# Fitting a nanobody to UreD

How does a binder grip a surface where greasy side chains are interspersed with charges and polar backbone? Burying hydrophobic groups is favorable, but polar groups buried alongside them need partners to replace their water. Our site on the urease accessory protein UreD poses this problem across strands, loops and a short helix.

Target sequence: MTAAGVRATARIGARGDGRGGTSLPVLEGEGPLALRRTRASGSEARVMLVGAMSGPLGGDHFTVEATVAAGARLHVGSAAATIALPGQAKGEARYDVLLDVAAGGELRWLPEQLISAGGSELYVSTRIDLEPGARLVFREEQVLGRVGEEPGRLTSRLTLRIGGRAVLDQELACGPGAPGGWDGPAVLGGHRALGQLVVVRPEFEREPVRARLLGESAALTPLGGAAALVTALAPDALLLRRVLDEALSSLG

Starting nanobody: QVQLQESGGGLVQPGGSLTLSCAASGYISLFAIFGWFRQAPGKENEGVAAILRITGGTTYADSVKGRFTISRDNAKDTVYLRMNSLKPEDTAIYYCASSRGFFTSRANFAYWGQGTQVTVSS

Here is the predicted structure of the unmutated complex.
Amino acid sequence: MTAAGVRATARIGARGDGRGGTSLPVLEGEGPLALRRTRASGSEARVMLVGAMSGPLGGDHFTVEATVAAGARLHVGSAAATIALPGQAKGEARYDVLLDVAAGGELRWLPEQLISAGGSELYVSTRIDLEPGARLVFREEQVLGRVGEEPGRLTSRLTLRIGGRAVLDQELACGPGAPGGWDGPAVLGGHRALGQLVVVRPEFEREPVRARLLGESAALTPLGGAAALVTALAPDALLLRRVLDEALSSLG
Amino acid sequence: QVQLQESGGGLVQPGGSLTLSCAASGYISLFAIFGWFRQAPGKENEGVAAILRITGGTTYADSVKGRFTISRDNAKDTVYLRMNSLKPEDTAIYYCASSRGFFTSRANFAYWGQGTQVTVSS
Repeated sequence: MTAAGVRATARIGARGDGRGGTSLPVLEGEGPLALRRTRASGSEARVMLVGAMSGPLGGDHFTVEATVAAGARLHVGSAAATIALPGQAKGEARYDVLLDVAAGGELRWLPEQLISAGGSELYVSTRIDLEPGARLVFREEQVLGRVGEEPGRLTSRLTLRIGGRAVLDQELACGPGAPGGWDGPAVLGGHRALGQLVVVRPEFEREPVRARLLGESAALTPLGGAAALVTALAPDALLLRRVLDEALSSLG
Repeated sequence: QVQLQESGGGLVQPGGSLTLSCAASGYISLFAIFGWFRQAPGKENEGVAAILRITGGTTYADSVKGRFTISRDNAKDTVYLRMNSLKPEDTAIYYCASSRGFFTSRANFAYWGQGTQVTVSS
């Protein structure tokens, strides 16, 4: 990593292969954003984000784009947690995720957690654009600091549009240097892991998900149209993942 | 579009009690903080109490600690302010507000209700 920060873009493009499976005509890594196709079963293509496990550093600007065409099924995961770290370059790091899924396409976006390490400053922007009839499973997990460590400054924006209509637009901001409020840190309690699961299925239009609590600090919420959201807080990453996995399993 | 609607205001004698309700329509993140604010005539808007929807964690202005309780019912998308031991100084229009998501800053309350009048007088 250099004092000027690293700028990198990775791109994944998936489409049907004419035989009931999925081809990846676009699979382009760059610098610290390495992509590797891994073994998958059935009609799914599976891609692993490998790299950027000790970054982004301050001043870095990473972008990951995934486009899923009709008839394609894409699974994207990562090899390890992403750790935002301070660097020599001045300024906030940026991590942009741009996801596009056509009607009849399916994306499962299930990376490992993002850790906001002490001294880091990171802005994450995730934009998800779906055609009506697209399918999505999206998971995002943020851990505030490593064990025993003060968190870095993290801002995270998540937007979901279906057929051009905004369905979810949320921003989270945490850590030192964030604007203060009414004992905002106190209202968080001992929870240091935050997570969300967005599930979009056409079946939810006909049989909407019912809102329900998922334990003490998590809930399932229907969003307009074919979307559902799981929102969770947990004391640590292990408990958070357990809650999100159980919630996803309960949705079939 | 998110809309917030307060109810439960009214006239009450000093020492009395009153419970305000705030019902939300539209989607508000469970990471959101709901707050109650008040504005007395000729004074600036001041924060009264806040609650983080997902955990139920709360905070209060010093002037109301021990007398007011904020609570929520996430299934009904409703937040409450139970006010006990009311004083004439508590007379104000009370506003419900919600952030768009989790913030440690009070400046980012994005959604506001129309307000409900609370009057404490003999």

All structures and binding outcomes here come from computation, not from experiment. Numbering is sequential along each chain, with no antibody scheme. Replacements are always in the binder, and residues numbered above 122 are always the target's.

At the outset, the binder's CDR1 loop lies against the target strands, CDR2 reaches S217 and the helix around V187, and CDR3 runs beside A173. Each mutant is compared with the reference, the best design up to that point.

## 1. F31I and F103Y

F31 in CDR1 sits among the target's L172, L194, Q196 and T231 to L233, while F103 in CDR3 rests on A173. The mutant ranks worse and is dropped. It has no reliable modelled pose, so contacts cannot explain the result, though isoleucine may be too small for the space F31 fills.

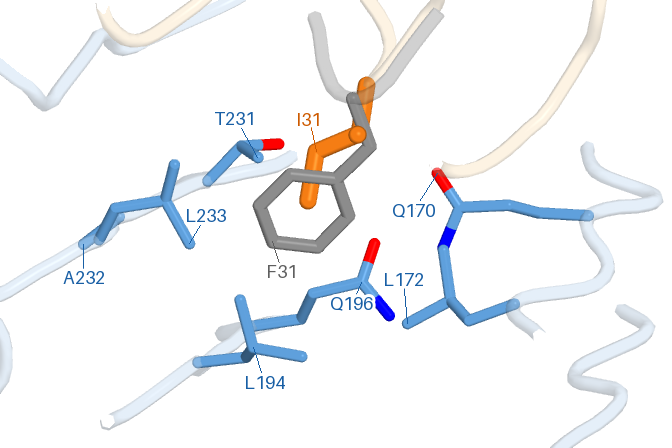
F31I, overlaid on the earlier pose near L172, L194 and L233, with the old side chain gray, the new one orange and target residues blue. The close-ups each come from a single predicted structure, whose polar contacts are dashed; the description keeps to bonds found in a majority of the models.

## 2. I54L and R106P

I54 in CDR2 touches the target's S217 and T231 to L233, and R106 in CDR3 leans on W182. Predicted affinity increases, making this the reference. L54 trades T231 for A218, while P106 only grazes the loop around A178, and T55 loses its hydrogen bond to V187. Leucine may fit better, or proline may stiffen CDR3; the pair does not separate these effects.

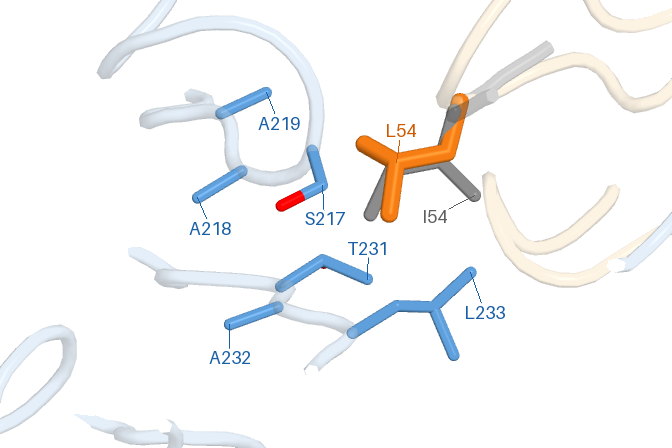
I54L beside target residues S217 to A219 and T231 to L233.

## 3. T55K and S105V

T55 in CDR2 contacts the target's S217, and S105 in CDR3 makes a backbone hydrogen bond with G177. This mutant ranks worse, and the reference stands. K55 reaches H191 and forms a salt bridge with E216, but V105 touches A173 without the old bond, and F31 loses L194. An exposed salt bridge may be poor compensation, since water already serves both charges.

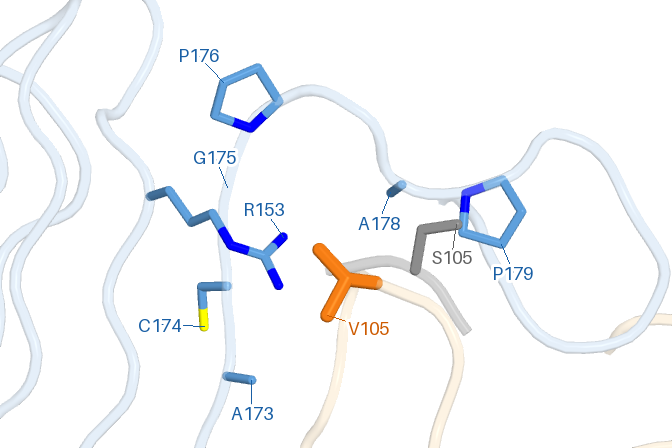
S105V near A173, G175 and P176, with the old binder overlaid on the new pose.

## 4. T55S and G101I

T55 again starts against S217, while G101 in CDR3 only brushes the target's A173. Predicted affinity decreases, so neither replacement is kept. I101 reaches E171, but S55 makes only faint contact and L30 loses T231. Threonine's methyl group may help seat CDR2, or a side chain at 101 may disturb CDR3.

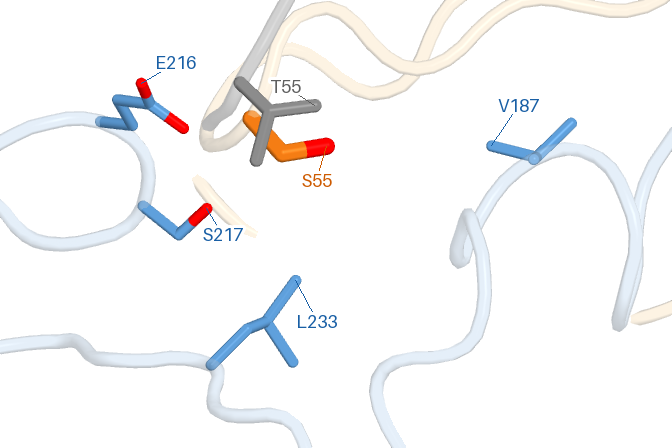
T55S near V187, E216 and S217.

## 5. R100K and F102I

In CDR3, R100 forms a salt bridge with the target's E171, and F102 lies among L144, L188, L194 and L233. The pair ranks better and enters the reference. K100 preserves the bridge. I102 keeps L188 and L233, and its backbone hydrogen-bonds to A173 and G175. A smaller, β-branched residue plausibly lets the two backbones pair, although lysine may also contribute.

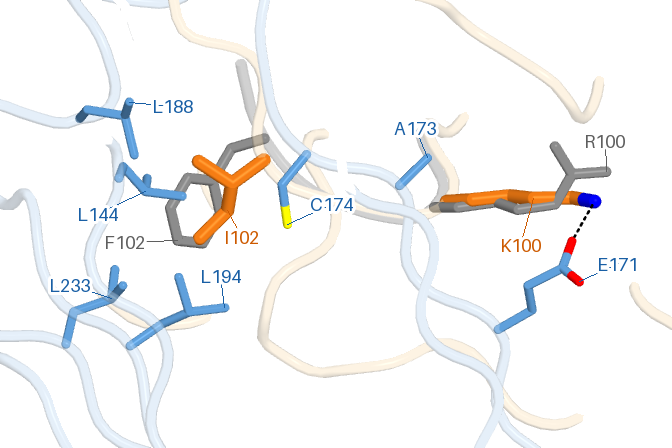
F102I and R100K with E171, A173, L188 and L233.

## 6. L52G and T59V

Both positions are in CDR2: L52 touches the target's V187, and T59 touches V187 and W182. Predicted affinity decreases sharply, and we keep the reference. No dependable pose emerges. Glycine probably leaves a gap and loosens the loop, while valine preserves threonine's shape but removes its hydroxyl.

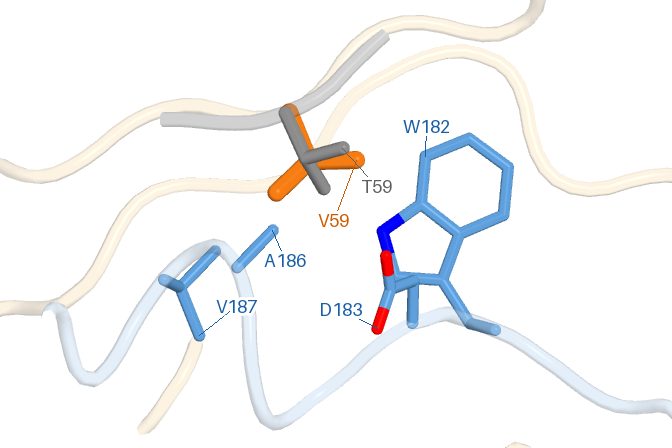
T59V, overlaid on the earlier pose beside W182, D183 and V187.

## 7. T59I and F103Y

T59 rests on the target's W182 and V187, and F103 covers A173, G175 and P176. The result ranks worse and is set aside. I59 adds A186, but Y103 retains only A173, and P106 loses G181 and W182. Added hydrophobic contact in CDR2 apparently fails to offset a looser CDR3.

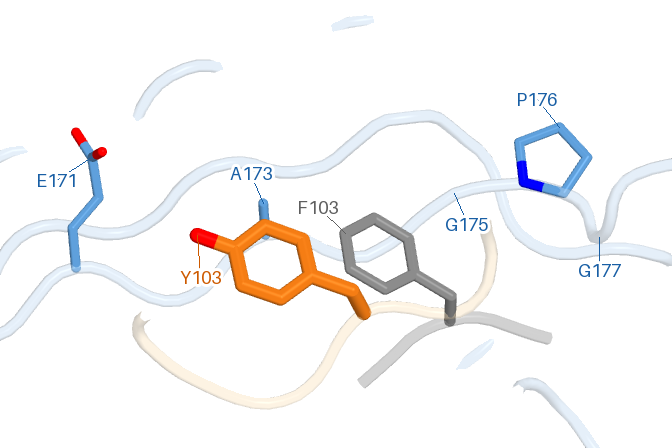
F103Y beside A173, G175 and P176.

## 8. F103V and T104I

F103 spans the target's A173, G175 and P176; its neighbor T104 touches P151 and bonds to G175 through the backbone. Predicted affinity decreases, leaving the reference unchanged. V103 reaches only A173. I104 gives up the G175 bond and lies against W182, G184 and V187, while P106 again loses its contacts. The loop seems to have been pulled out of place.

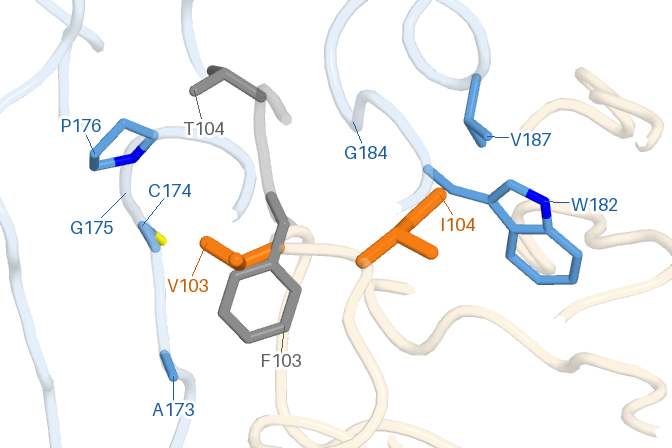
F103V and T104I with A173, G175, W182 and V187.

## 9. G57N and S105G

G57 in CDR2 just reaches the target's V187, and S105 shares a backbone hydrogen bond with G177. This mutant ranks better and becomes the reference. N57 lies against V187 and hydrogen-bonds to its backbone, while G105 bonds to P176. In addition, L54 gains A219 and T59 gains a hydrogen bond to D183. Asparagine's amide probably satisfies an available backbone group, and glycine may ease the CDR3 turn.

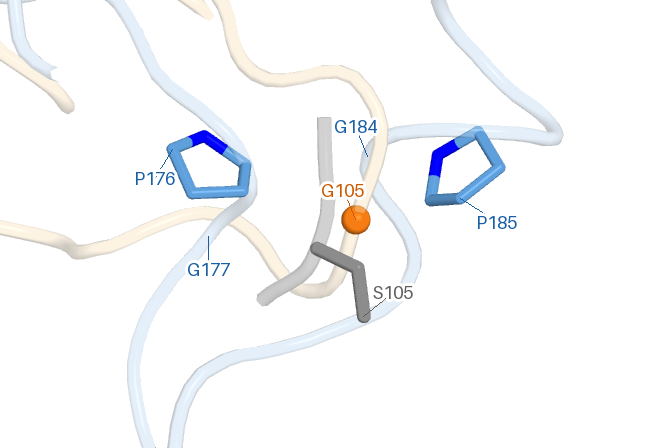
S105G near P176 and G177.

## 10. Y27L and G101R

Y27 in CDR1 contacts the target's L168 and hydrogen-bonds to Q170, whereas G101 skims L172 and A173. A large decrease in predicted affinity rules the pair out. L27 merely grazes D169. R101 touches A173, but K100 loses its backbone bond to that residue, and the bond from T59 to D183 disappears. Leucine lacks tyrosine's reach and hydroxyl, and arginine may crowd the paired backbones.

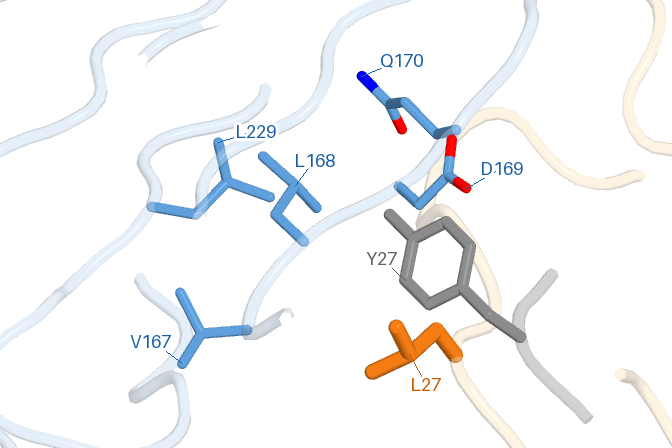
Y27L near L168, D169 and Q170.

## 11. T58F and T59F

In CDR2, T58 has only a glancing contact with the target's V187. T59 touches W182, A186 and V187 and hydrogen-bonds to D183. The mutant ranks worse and is not retained. F58 finds little to hold, and F59 keeps only W182 and A186. With valine and isoleucine also appearing in poorer mutants, position 59 seems to suit a small side chain with a hydroxyl.

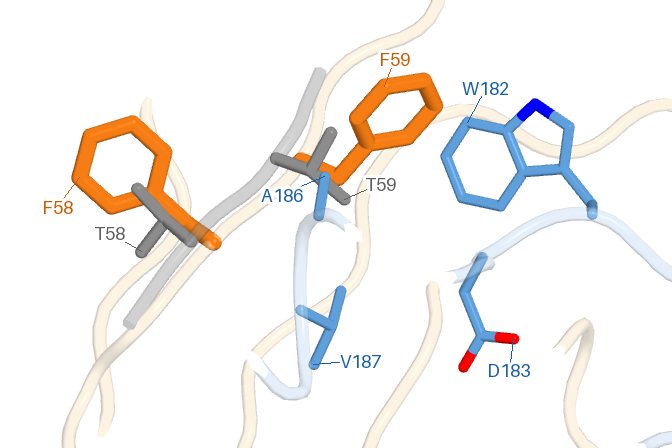
T58F and T59F beside W182, D183, A186 and V187.

## 12. Y27D and N57Y

Y27 lies against the target's L168 and bonds to Q170, while N57 bonds to the V187 backbone. Predicted affinity decreases steeply, so the reference holds. The pose is too uncertain to interpret. Chemically, aspartate would put a negative charge near the target's D169, and tyrosine is probably too long to reproduce asparagine's bond.

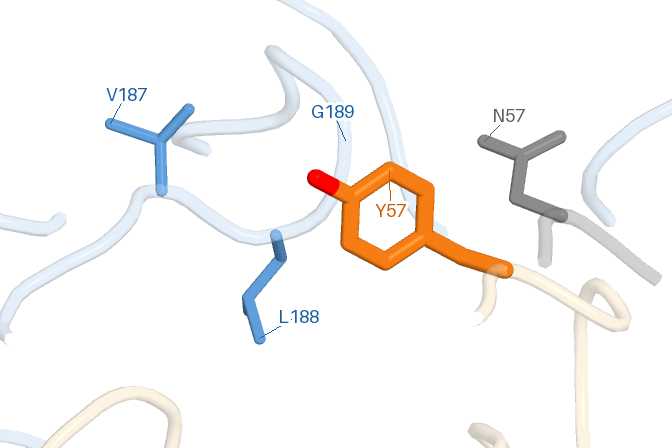
N57Y near V187, L188 and G189.

## 13. F31I and F103T

F31 occupies the patch around the target's L172, L194 and L233, and F103 lies over A173, G175 and G177. This combination ranks worse and is discarded. The binder shifts, and I31 touches only Q170 and T231. T103 bonds to the A173 backbone, but Y27 loses Q170, and K100 approaches the like-charged R157 while pairing with D169. The two rings likely help hold the binder in position.

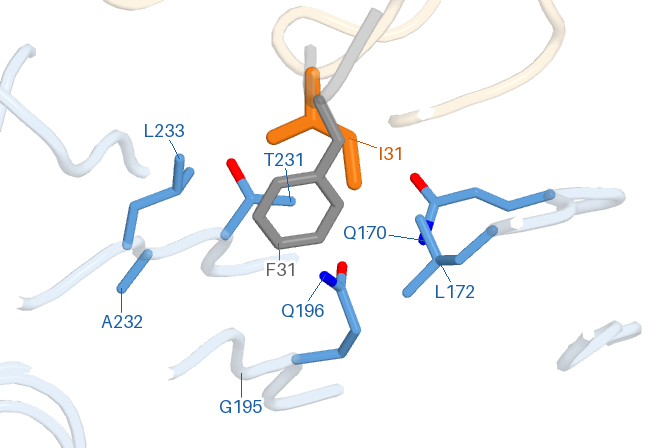
F31I with Q170, L172, T231 and L233.

## 14. L54I and T104A

L54 spans the target's S217 to A219 and T231 to L233. T104 touches L144 and P151, with hydrogen bonds to E150 and the G175 backbone. The mutant ranks far worse, and both replacements are dropped. I54 loses A219, T231 and A232, while A104 loses L144 and E150. Branching closer to the backbone may suit position 54 less well, consistent with mutant 2, and alanine has no hydroxyl to offer E150.

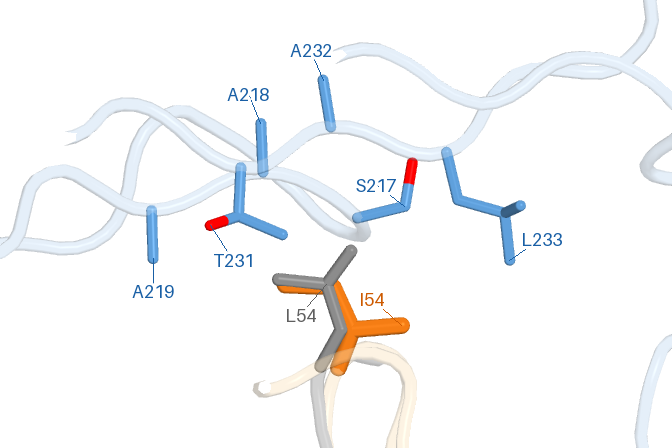
L54I beside S217 to A219 and T231 to L233.

## 15. L30F and G101M

L30 in CDR1 touches the target's T231, and G101 sits lightly beside L172 and A173. Predicted affinity decreases greatly; the reference stays. F30 adds L213 and A219, and M101 contacts A173 and C174, yet L54 loses T231 and T59 loses D183. The extra bulk may displace neighbors that already fit. Isoleucine, arginine and methionine at 101 all accompany poorer rankings, though always with a second replacement.

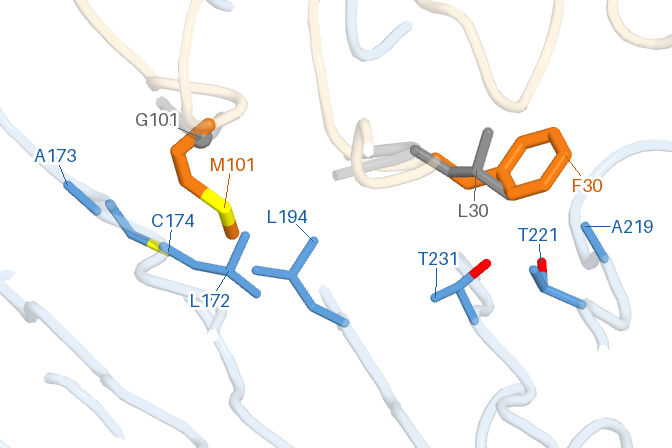
L30F and G101M with A173, C174, A219 and T231.

## 16. P106L and A107N

In CDR3, P106 touches the target's G181 and W182 and makes a backbone hydrogen bond with A178, while A107 makes one with W182. The pair ranks much worse and is not carried forward. Both bonds vanish, and the new residues only skim the target loop. Proline and alanine probably support a compact turn that presents the backbone to its partners.

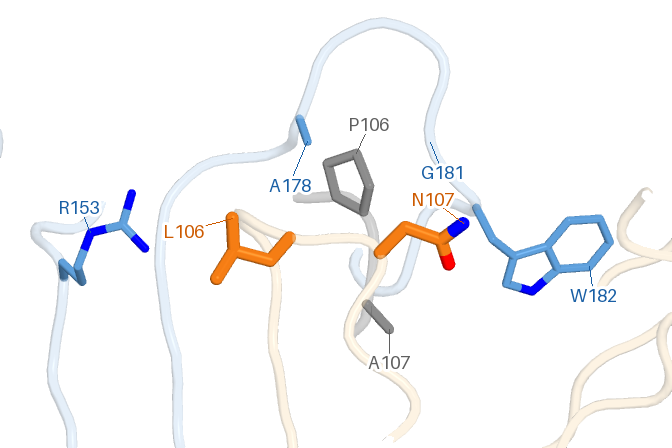
P106L and A107N near A178, G181 and W182, with the old binder overlaid on the new pose.

## 17. L54F and T104H

L54 nestles between the target stretches at S217 and T231, and T104 bonds to E150 and G175. Predicted affinity decreases by a wide margin, and the reference is kept. F54 loses A219 and T231. H104 gains L188 and keeps the G175 bond but loses E150, while G105 loses its bond to P176. As neither isoleucine at 54 nor alanine at 104 helped in mutant 14, these positions seem to need a particular shape and polarity.

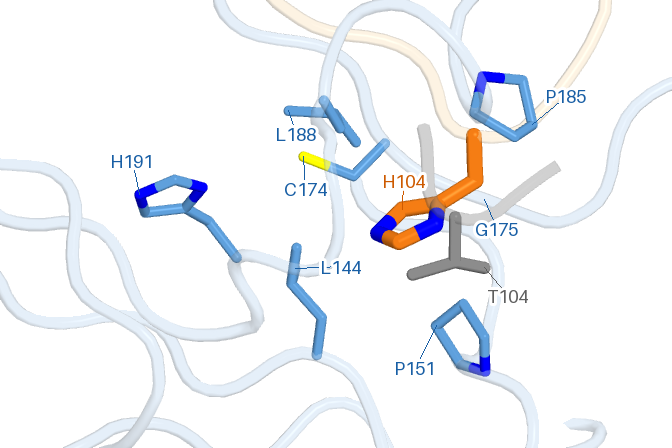
T104H among L144, P151, G175 and L188.

## What this target wants

The best design is mutant 9, which carries I54L, G57N, R100K, F102I, S105G and R106P. It ranks far better than the start, and its interface is predicted with confidence.

Final nanobody: QVQLQESGGGLVQPGGSLTLSCAASGYISLFAIFGWFRQAPGKENEGVAAILRLTGNTTYADSVKGRFTISRDNAKDTVYLRMNSLKPEDTAIYYCASSKGIFTGPANFAYWGQGTQVTVSS

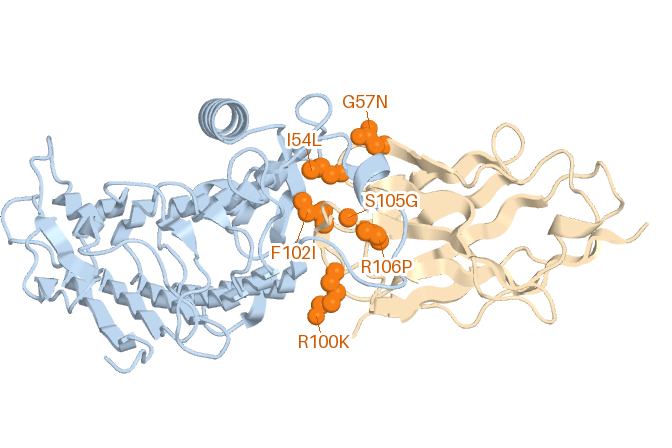
The final complex, with the target pale blue, the binder pale orange and side chains that differ from the start as orange spheres.

Because replacements came in pairs, preferences at single positions remain inferences. The predictions favor a closely fitted hydrophobic center: phenylalanine at binder position 31, leucine at 54 and isoleucine at 102, facing the target's L194, L233 and their neighbors. Leucines at 30 and 52 and phenylalanine at 103 extend that contact.

Around this center, they favor polar side chains with specific target partners: Y27 with Q170, N57 with the V187 backbone, T59 with D183, K100 with E171 and T104 with E150. CDR3 is modelled pairing its backbone with the target from A173 to W182, which appears to suit glycine at 101 and 105, proline at 106 and alanine at 107.

The predictions argue against shrinking the aromatic residues, swapping hydrogen-bonding groups for hydrophobic ones and adding bulk to the CDR3 turn. A new contact appears to help only when the surrounding fit survives.